Side chain by side chain: a minibinder for ribose-5-phosphate isomerase B

The surface this binder covers on ribose-5-phosphate isomerase B is mostly polar. Acidic loops lie beside arginines, a helix end offers exposed backbone, and methionine and proline supply a little nonpolar surface. The binder, 91 residues long, meets it with its second and third helices.

The target sequence: MKLVIGSDHGAVELKEEIKDLLKAEFPDVEVEDMGTFGKESVDYPDIAEKVCTPVAKGEADRGIVLCGTGIGISIAANKVKGIRAALCHETYTAKMSRQHNNANILAMGGRTTGPEIAKEIVRTWMTTEFEGGRHERRVNKIMALEQK

The starting binder: GKPFSAATDLARLDKLAKKTLKQFRKDAKKYIKSPKDLKKILRRIRSNMREFAYTARRNINNGDPEALARAEKIFKAYRKRFRKFMKERFQ

Every structure and outcome here comes from computation, with nothing measured at the bench. Each design is compared with the reference, meaning the best design so far, which at first is the starting binder.

1. What happens on swapping binder Asn59 to Asp? This helix 2 asparagine hydrogen-bonds to the backbone of target Ala56 and Lys57. The design ranks far lower, and the swap is dropped. No reliable binding arrangement is predicted. An amide can donate hydrogen bonds to backbone carbonyls while a carboxylate cannot, which probably explains the drop.

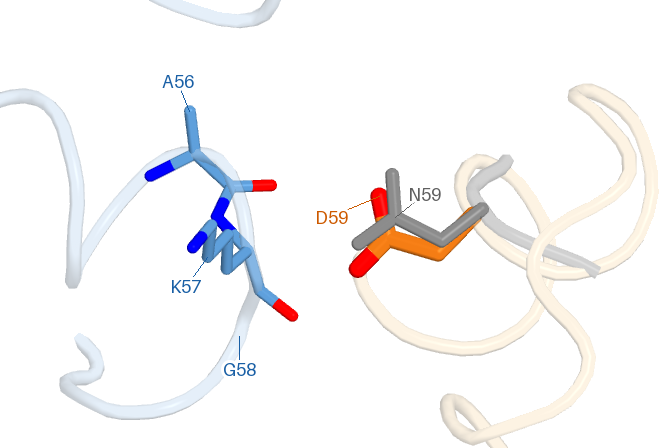
Asn59 to Asp, overlaid on the earlier design's pose, with the old side chain in gray, the new one in orange and target Ala56, Lys57 and Gly58 in blue. Dashes in these pictures mark polar contacts in a single prediction; a bond that most other predictions lack is treated as absent in the text.

2. How does Phe52 to Lys fare? The ring, also on helix 2, rests against target Met1 and Asp61. This design ranks higher and becomes the reference. Lys52 gives up Met1 but forms a salt bridge with Asp61, and binder Arg81 shifts its contacts, gaining a salt bridge to target Glu30. A flexible, positive side chain likely suits the aspartate better than a nonpolar ring does.

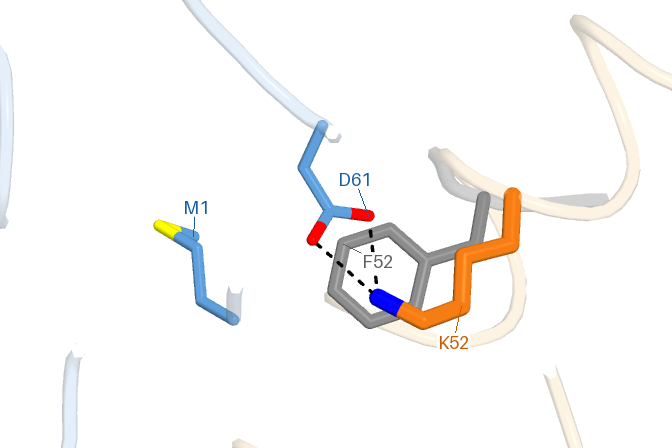
Phe52 to Lys, with target Met1 and Asp61.

3. What about Asn59 to Ile? In the reference, the asparagine hydrogen-bonds to the backbone of target Ala56. The result ranks far lower, so Asn59 stays. Isoleucine leans on target Lys57 without a hydrogen bond, and binder Arg58 and Arg70 both lose contacts. As with aspartate, the likely problem is a side chain with no hydrogen bond to donate.

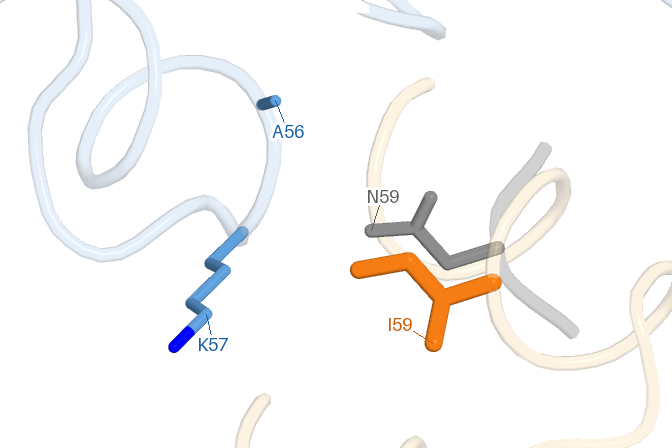
Asn59 to Ile, with target Ala56 and Lys57.

4. What comes of pairing Arg50 to Thr with Arg89 to Pro? Arg50 on helix 2 only grazes target Glu129, and Arg89 on helix 3 has no lasting contact with the target. The pair ranks lower and is set aside. Neither new residue engages the target steadily, so the contacts explain little. Proline may fray the helix end, or losing positive charge may matter near acidic loops, but the two swaps cannot be separated.

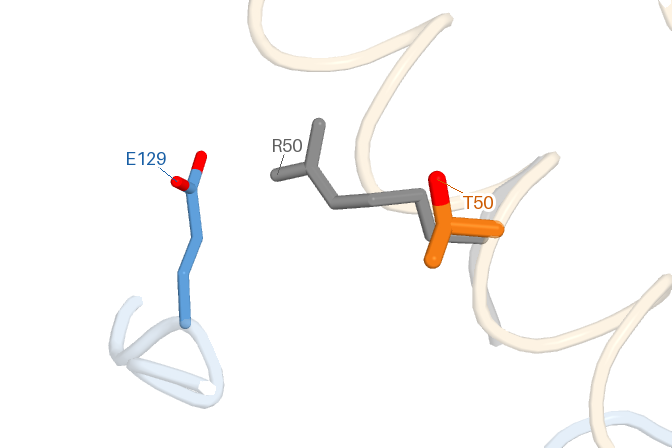
Arg50 to Thr, with target Glu129.

5. Where does Phe82 to Met land? This helix 3 phenylalanine makes no consistent contact with the target. The design ranks higher, and Met82 joins Lys52 in the reference. Methionine settles against target Asp28, while binder Asn48 gains contact with target Met1. The flexible chain may reach the loop in a way the rigid ring cannot.

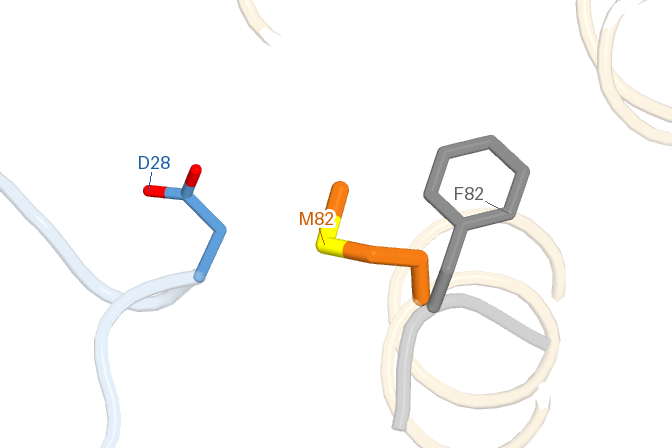
Phe82 to Met, with target Asp28.

6. How do Asn48 to Tyr and Asn62 to Gln do together? Both sit on helix 2, where Asn48 touches target Met1 and Asn62 hydrogen-bonds to target Gln147. They rank far lower, and neither is kept. The binder can no longer be placed on the target with confidence. A bulky tyrosine might crowd the space by Met1, though this design alone cannot say which swap is responsible.

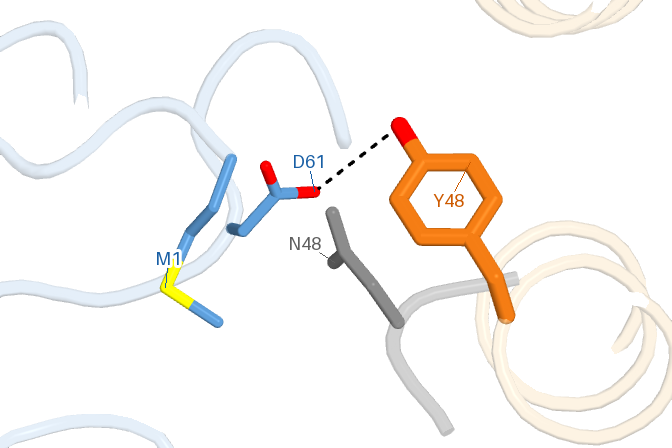
Asn48 to Tyr, with target Met1 and Asp61.

7. What if Asn48 to Phe comes with Asn59 to Asp? Asn48 lies against target Met1, and Asn59 bonds to the backbone of target Ala56 and Lys57. The reference stands, as this design ranks far lower. Its predicted complex is too uncertain to read. Asp59 was already very costly by itself in the starting binder, so the result says little about Phe48.

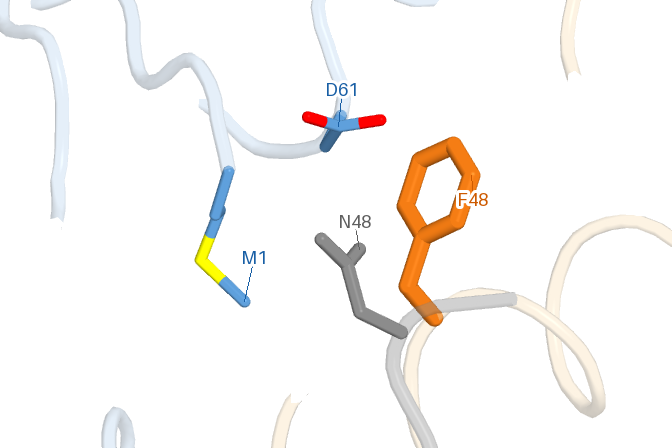
Asn48 to Phe, with target Met1 and Asp61.

8. What does Asn48 to Lys do? The swap replaces the small, neutral amide beside target Met1. It ranks far lower and is discarded. Lys48 forms a salt bridge with target Glu129 but brings its positive charge close to target Arg62. Binder Arg43 and Arg44 lose their salt bridges to target Glu129 and Asp28, and binder Glu51 ends up near the similarly charged Glu129. The new ion pair seems to come at the expense of the surrounding charge network.

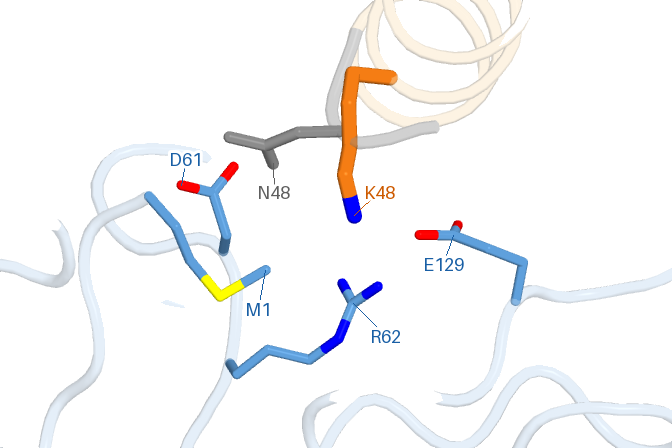
Asn48 to Lys, with target Met1, Asp61, Arg62 and Glu129.

9. How does the binder respond to Arg70 to Asp? From helix 3, the arginine hydrogen-bonds to the backbone of target Lys57. The design ranks far lower, so Arg70 remains. Aspartate finds no stable partner, and binder Thr55 and Asn59 lose their contacts with target Gly58 and Ala56. Short and unable to donate a hydrogen bond, it probably loosens the fit around this whole helix end.

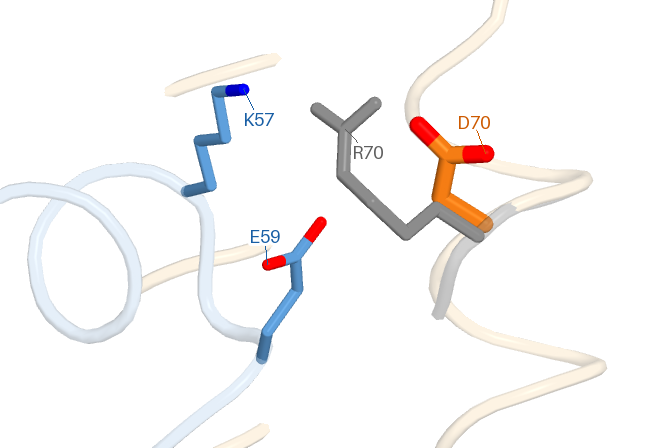
Arg70 to Asp, with target Lys57 and Glu59.

10. What follows from Arg50 to Glu plus Lys52 to Arg? Arg50 brushes target Glu129, while Lys52 pairs with target Asp61. Together they rank far lower and are left behind. The prediction gives no trustworthy placement for the binder. Glu50 could be repelled by target Glu129 and Glu136, or the broader tip of Arg52 could fit poorly at Asp61, and either or both may be at work.

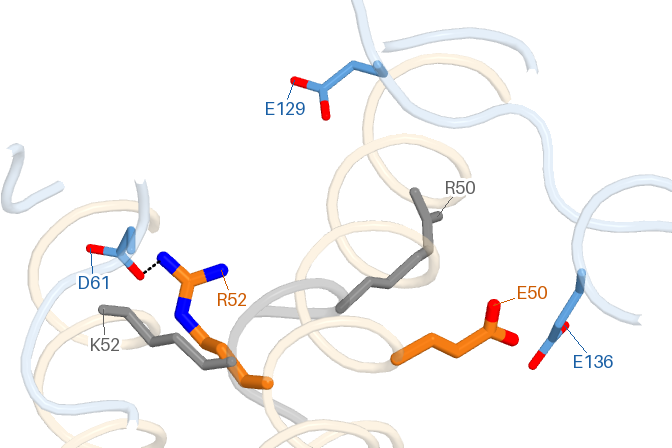
Lys52 to Arg and Arg50 to Glu, with target Asp61, Glu129 and Glu136.

11. How does Asn62 to Tyr compare? The asparagine hydrogen-bonds to target Gln147. The design ranks about the same, leaving the reference unchanged. Tyrosine lies along target Glu146 and Gln147 and hydrogen-bonds to the glutamate, while binder Thr55 loses touch with target Gly58. The gains and losses appear to cancel.

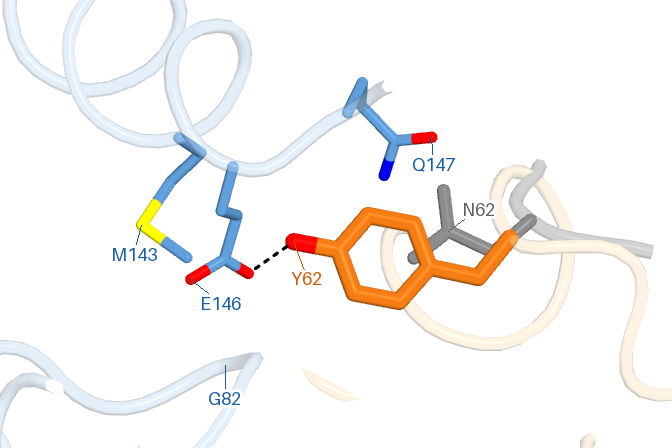
Asn62 to Tyr, with target Gly82, Met143, Glu146 and Gln147.

12. What is the effect of Arg43 to His? This helix 2 arginine rests on target Glu129 and forms a salt bridge with it. The ranking hardly moves, and Arg43 is retained. Histidine still touches Glu129, now with a hydrogen bond, although binder Tyr54 slips off target Glu136. A hydrogen bond may be an adequate substitute for the salt bridge here.

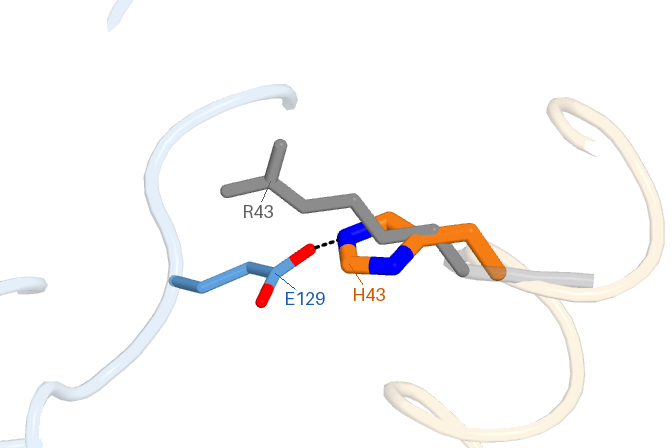
Arg43 to His, with target Glu129.

13. And Ser47 to Asn? One turn further along helix 2, the serine also sits against target Glu129. This design ranks roughly level with the reference and is not adopted. Asparagine keeps the contact and adds a hydrogen bond to Glu129. That bond may gain little because it replaces bonds that both groups could make with water.

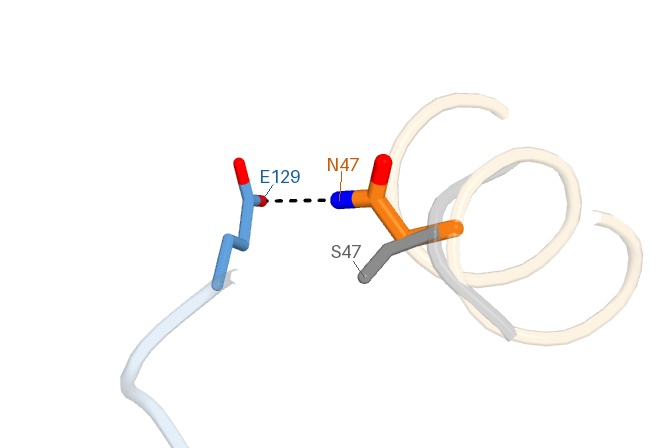
Ser47 to Asn, with target Glu129.

14. Where does Lys52 to His leave the design? The lysine lies against target Asp61 in a salt bridge. The design ranks far lower, and Lys52 stays. No dependable complex emerges. Histidine is shorter and mostly neutral, so it probably cannot keep the ion pair. The uncharged Phe52 did support an interface, however, so histidine may also lack the nonpolar contact that ring made with target Met1.

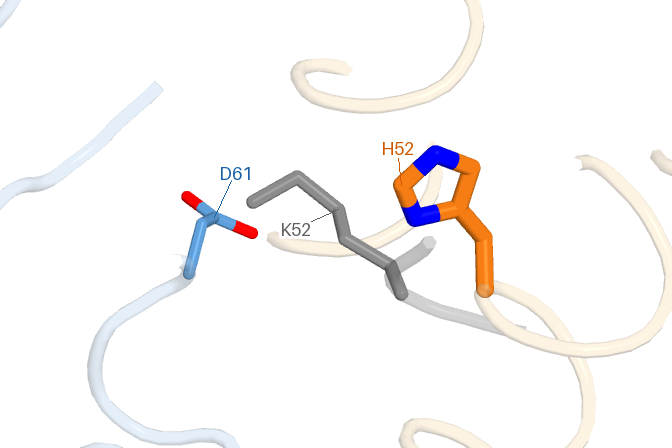
Lys52 to His, with target Asp61.

15. What does Arg58 to Thr bring? On helix 2, the arginine lies across target Met143 and forms a salt bridge with Glu146. The two designs rank about equally, so the reference keeps Arg58. Threonine only skims Met143, but binder Tyr54 picks up contacts with target Arg84 and Val139. These may offset both the missing salt bridge and a lost bond from binder Arg81 to the backbone of target Val29.

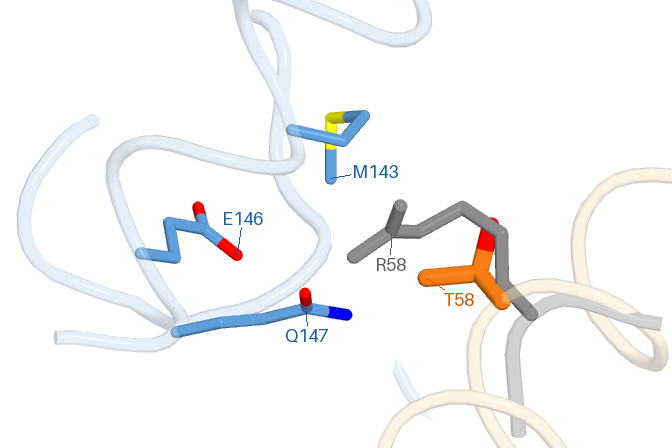
Arg58 to Thr, with target Met143, Glu146 and Gln147.

16. How does Asn62 to Gln do alone? The swap lengthens the amide side chain that hydrogen-bonds to target Gln147. It ranks much the same and is not carried forward. Glutamine makes only a glancing contact with Gln147, suggesting that the hydrogen bond is dispensable. This also points to Tyr48 as the likely cause of the drop in design 6.

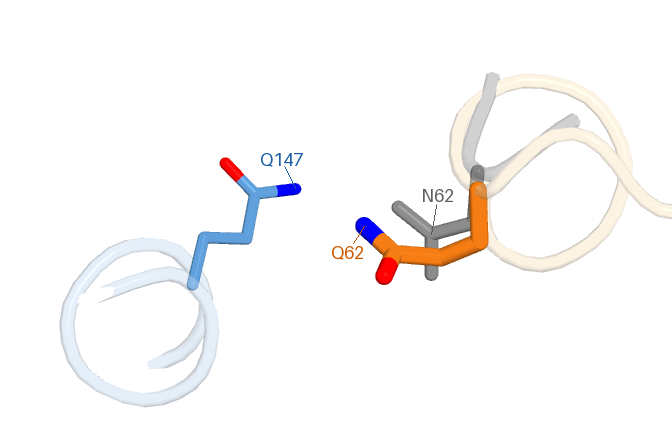
Asn62 to Gln, with target Gln147.

17. What happens with Arg70 to Ile? The arginine reaches the backbone of target Lys57 with a hydrogen bond. The design ranks far lower, and the reference holds. Where the binder would sit is now uncertain. Since acidic and nonpolar replacements both fare badly, the position probably depends on arginine's reach, hydrogen-bond donors or positive charge.

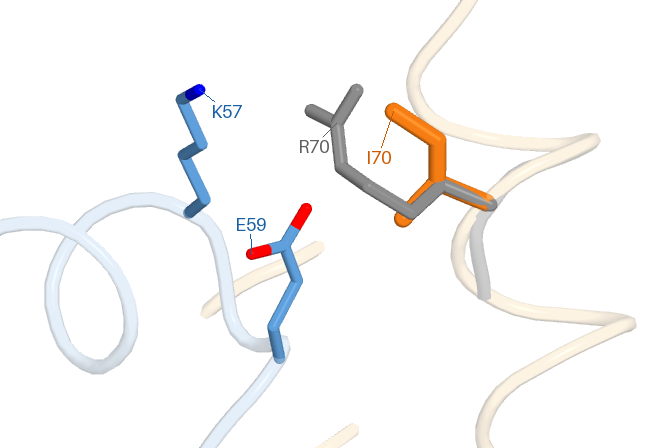
Arg70 to Ile, overlaid on the earlier design's pose, with target Lys57 and Glu59.

18. What comes of Arg44 to Lys together with Ile74 to Ala? Arg44 on helix 2 forms a salt bridge with target Asp28, and Ile74 on helix 3 presses against target Gly58 and Glu59. The pair ranks higher, and both swaps enter the reference. Lys44 preserves the salt bridge, and Ala74 scarcely reaches Gly58. Binder Tyr78 gains contact with target Met1, while binder Thr55 leaves Gly58. The smaller alanine may let helix 3 settle differently, but neither swap can be credited alone.

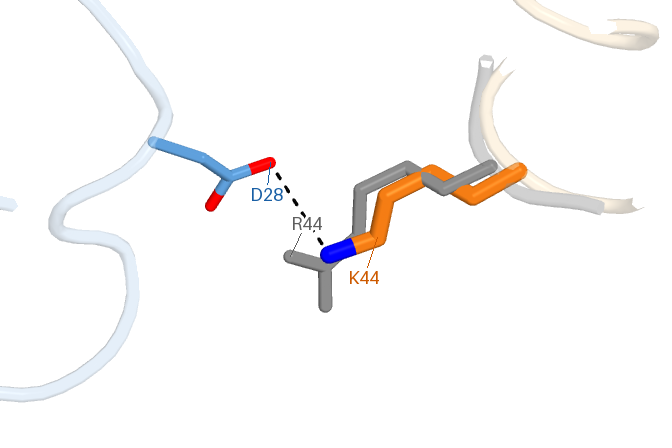
Arg44 to Lys, with target Asp28.

Design 18 is the best overall, carrying Arg44 to Lys, Phe52 to Lys, Ile74 to Ala and Phe82 to Met. It ranks far higher than the starting binder, and its interface is predicted with confidence.

The final sequence: GKPFSAATDLARLDKLAKKTLKQFRKDAKKYIKSPKDLKKILRKIRSNMREKAYTARRNINNGDPEALARAEKAFKAYRKRMRKFMKERFQ

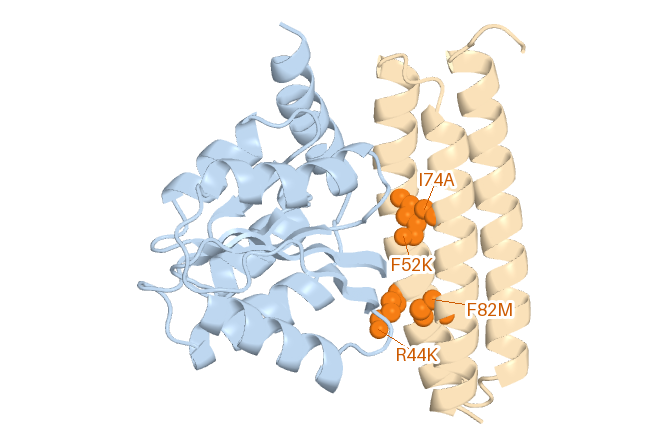
The whole final complex, with the target in pale blue, the binder in pale orange and the side chains that differ from the start as orange spheres.

So what does this target want from a binder? The predictions favor hydrogen-bond donors facing the backbone of target Ala56 and Lys57, supplied by binder Asn59 and Arg70. They also favor lysine at binder position 52 opposite target Asp61, a small neutral residue such as asparagine at 48 beside target Met1, and a flexible methionine at 82 against target Asp28. Lysine at 44 and alanine at 74 are favored as a pair.

Other parts of the modelled interface go untested. Binder Glu51 pairs with target Arg62 and Arg98, binder Tyr54 hydrogen-bonds to target Asn140, and binder Arg81 and Phe85 hold the target loop around Pro27. Binder positions 43, 47, 58 and 62 tolerate the single swaps tried, and an extra hydrogen bond at 47 brings no clear predicted gain.

The predictions argue against aspartate or isoleucine at binder positions 59 and 70, histidine at 52, and lysine or, probably, a large ring at 48. On this highly charged surface, they favor side chains that suit their partner while leaving the neighboring charge pairs intact.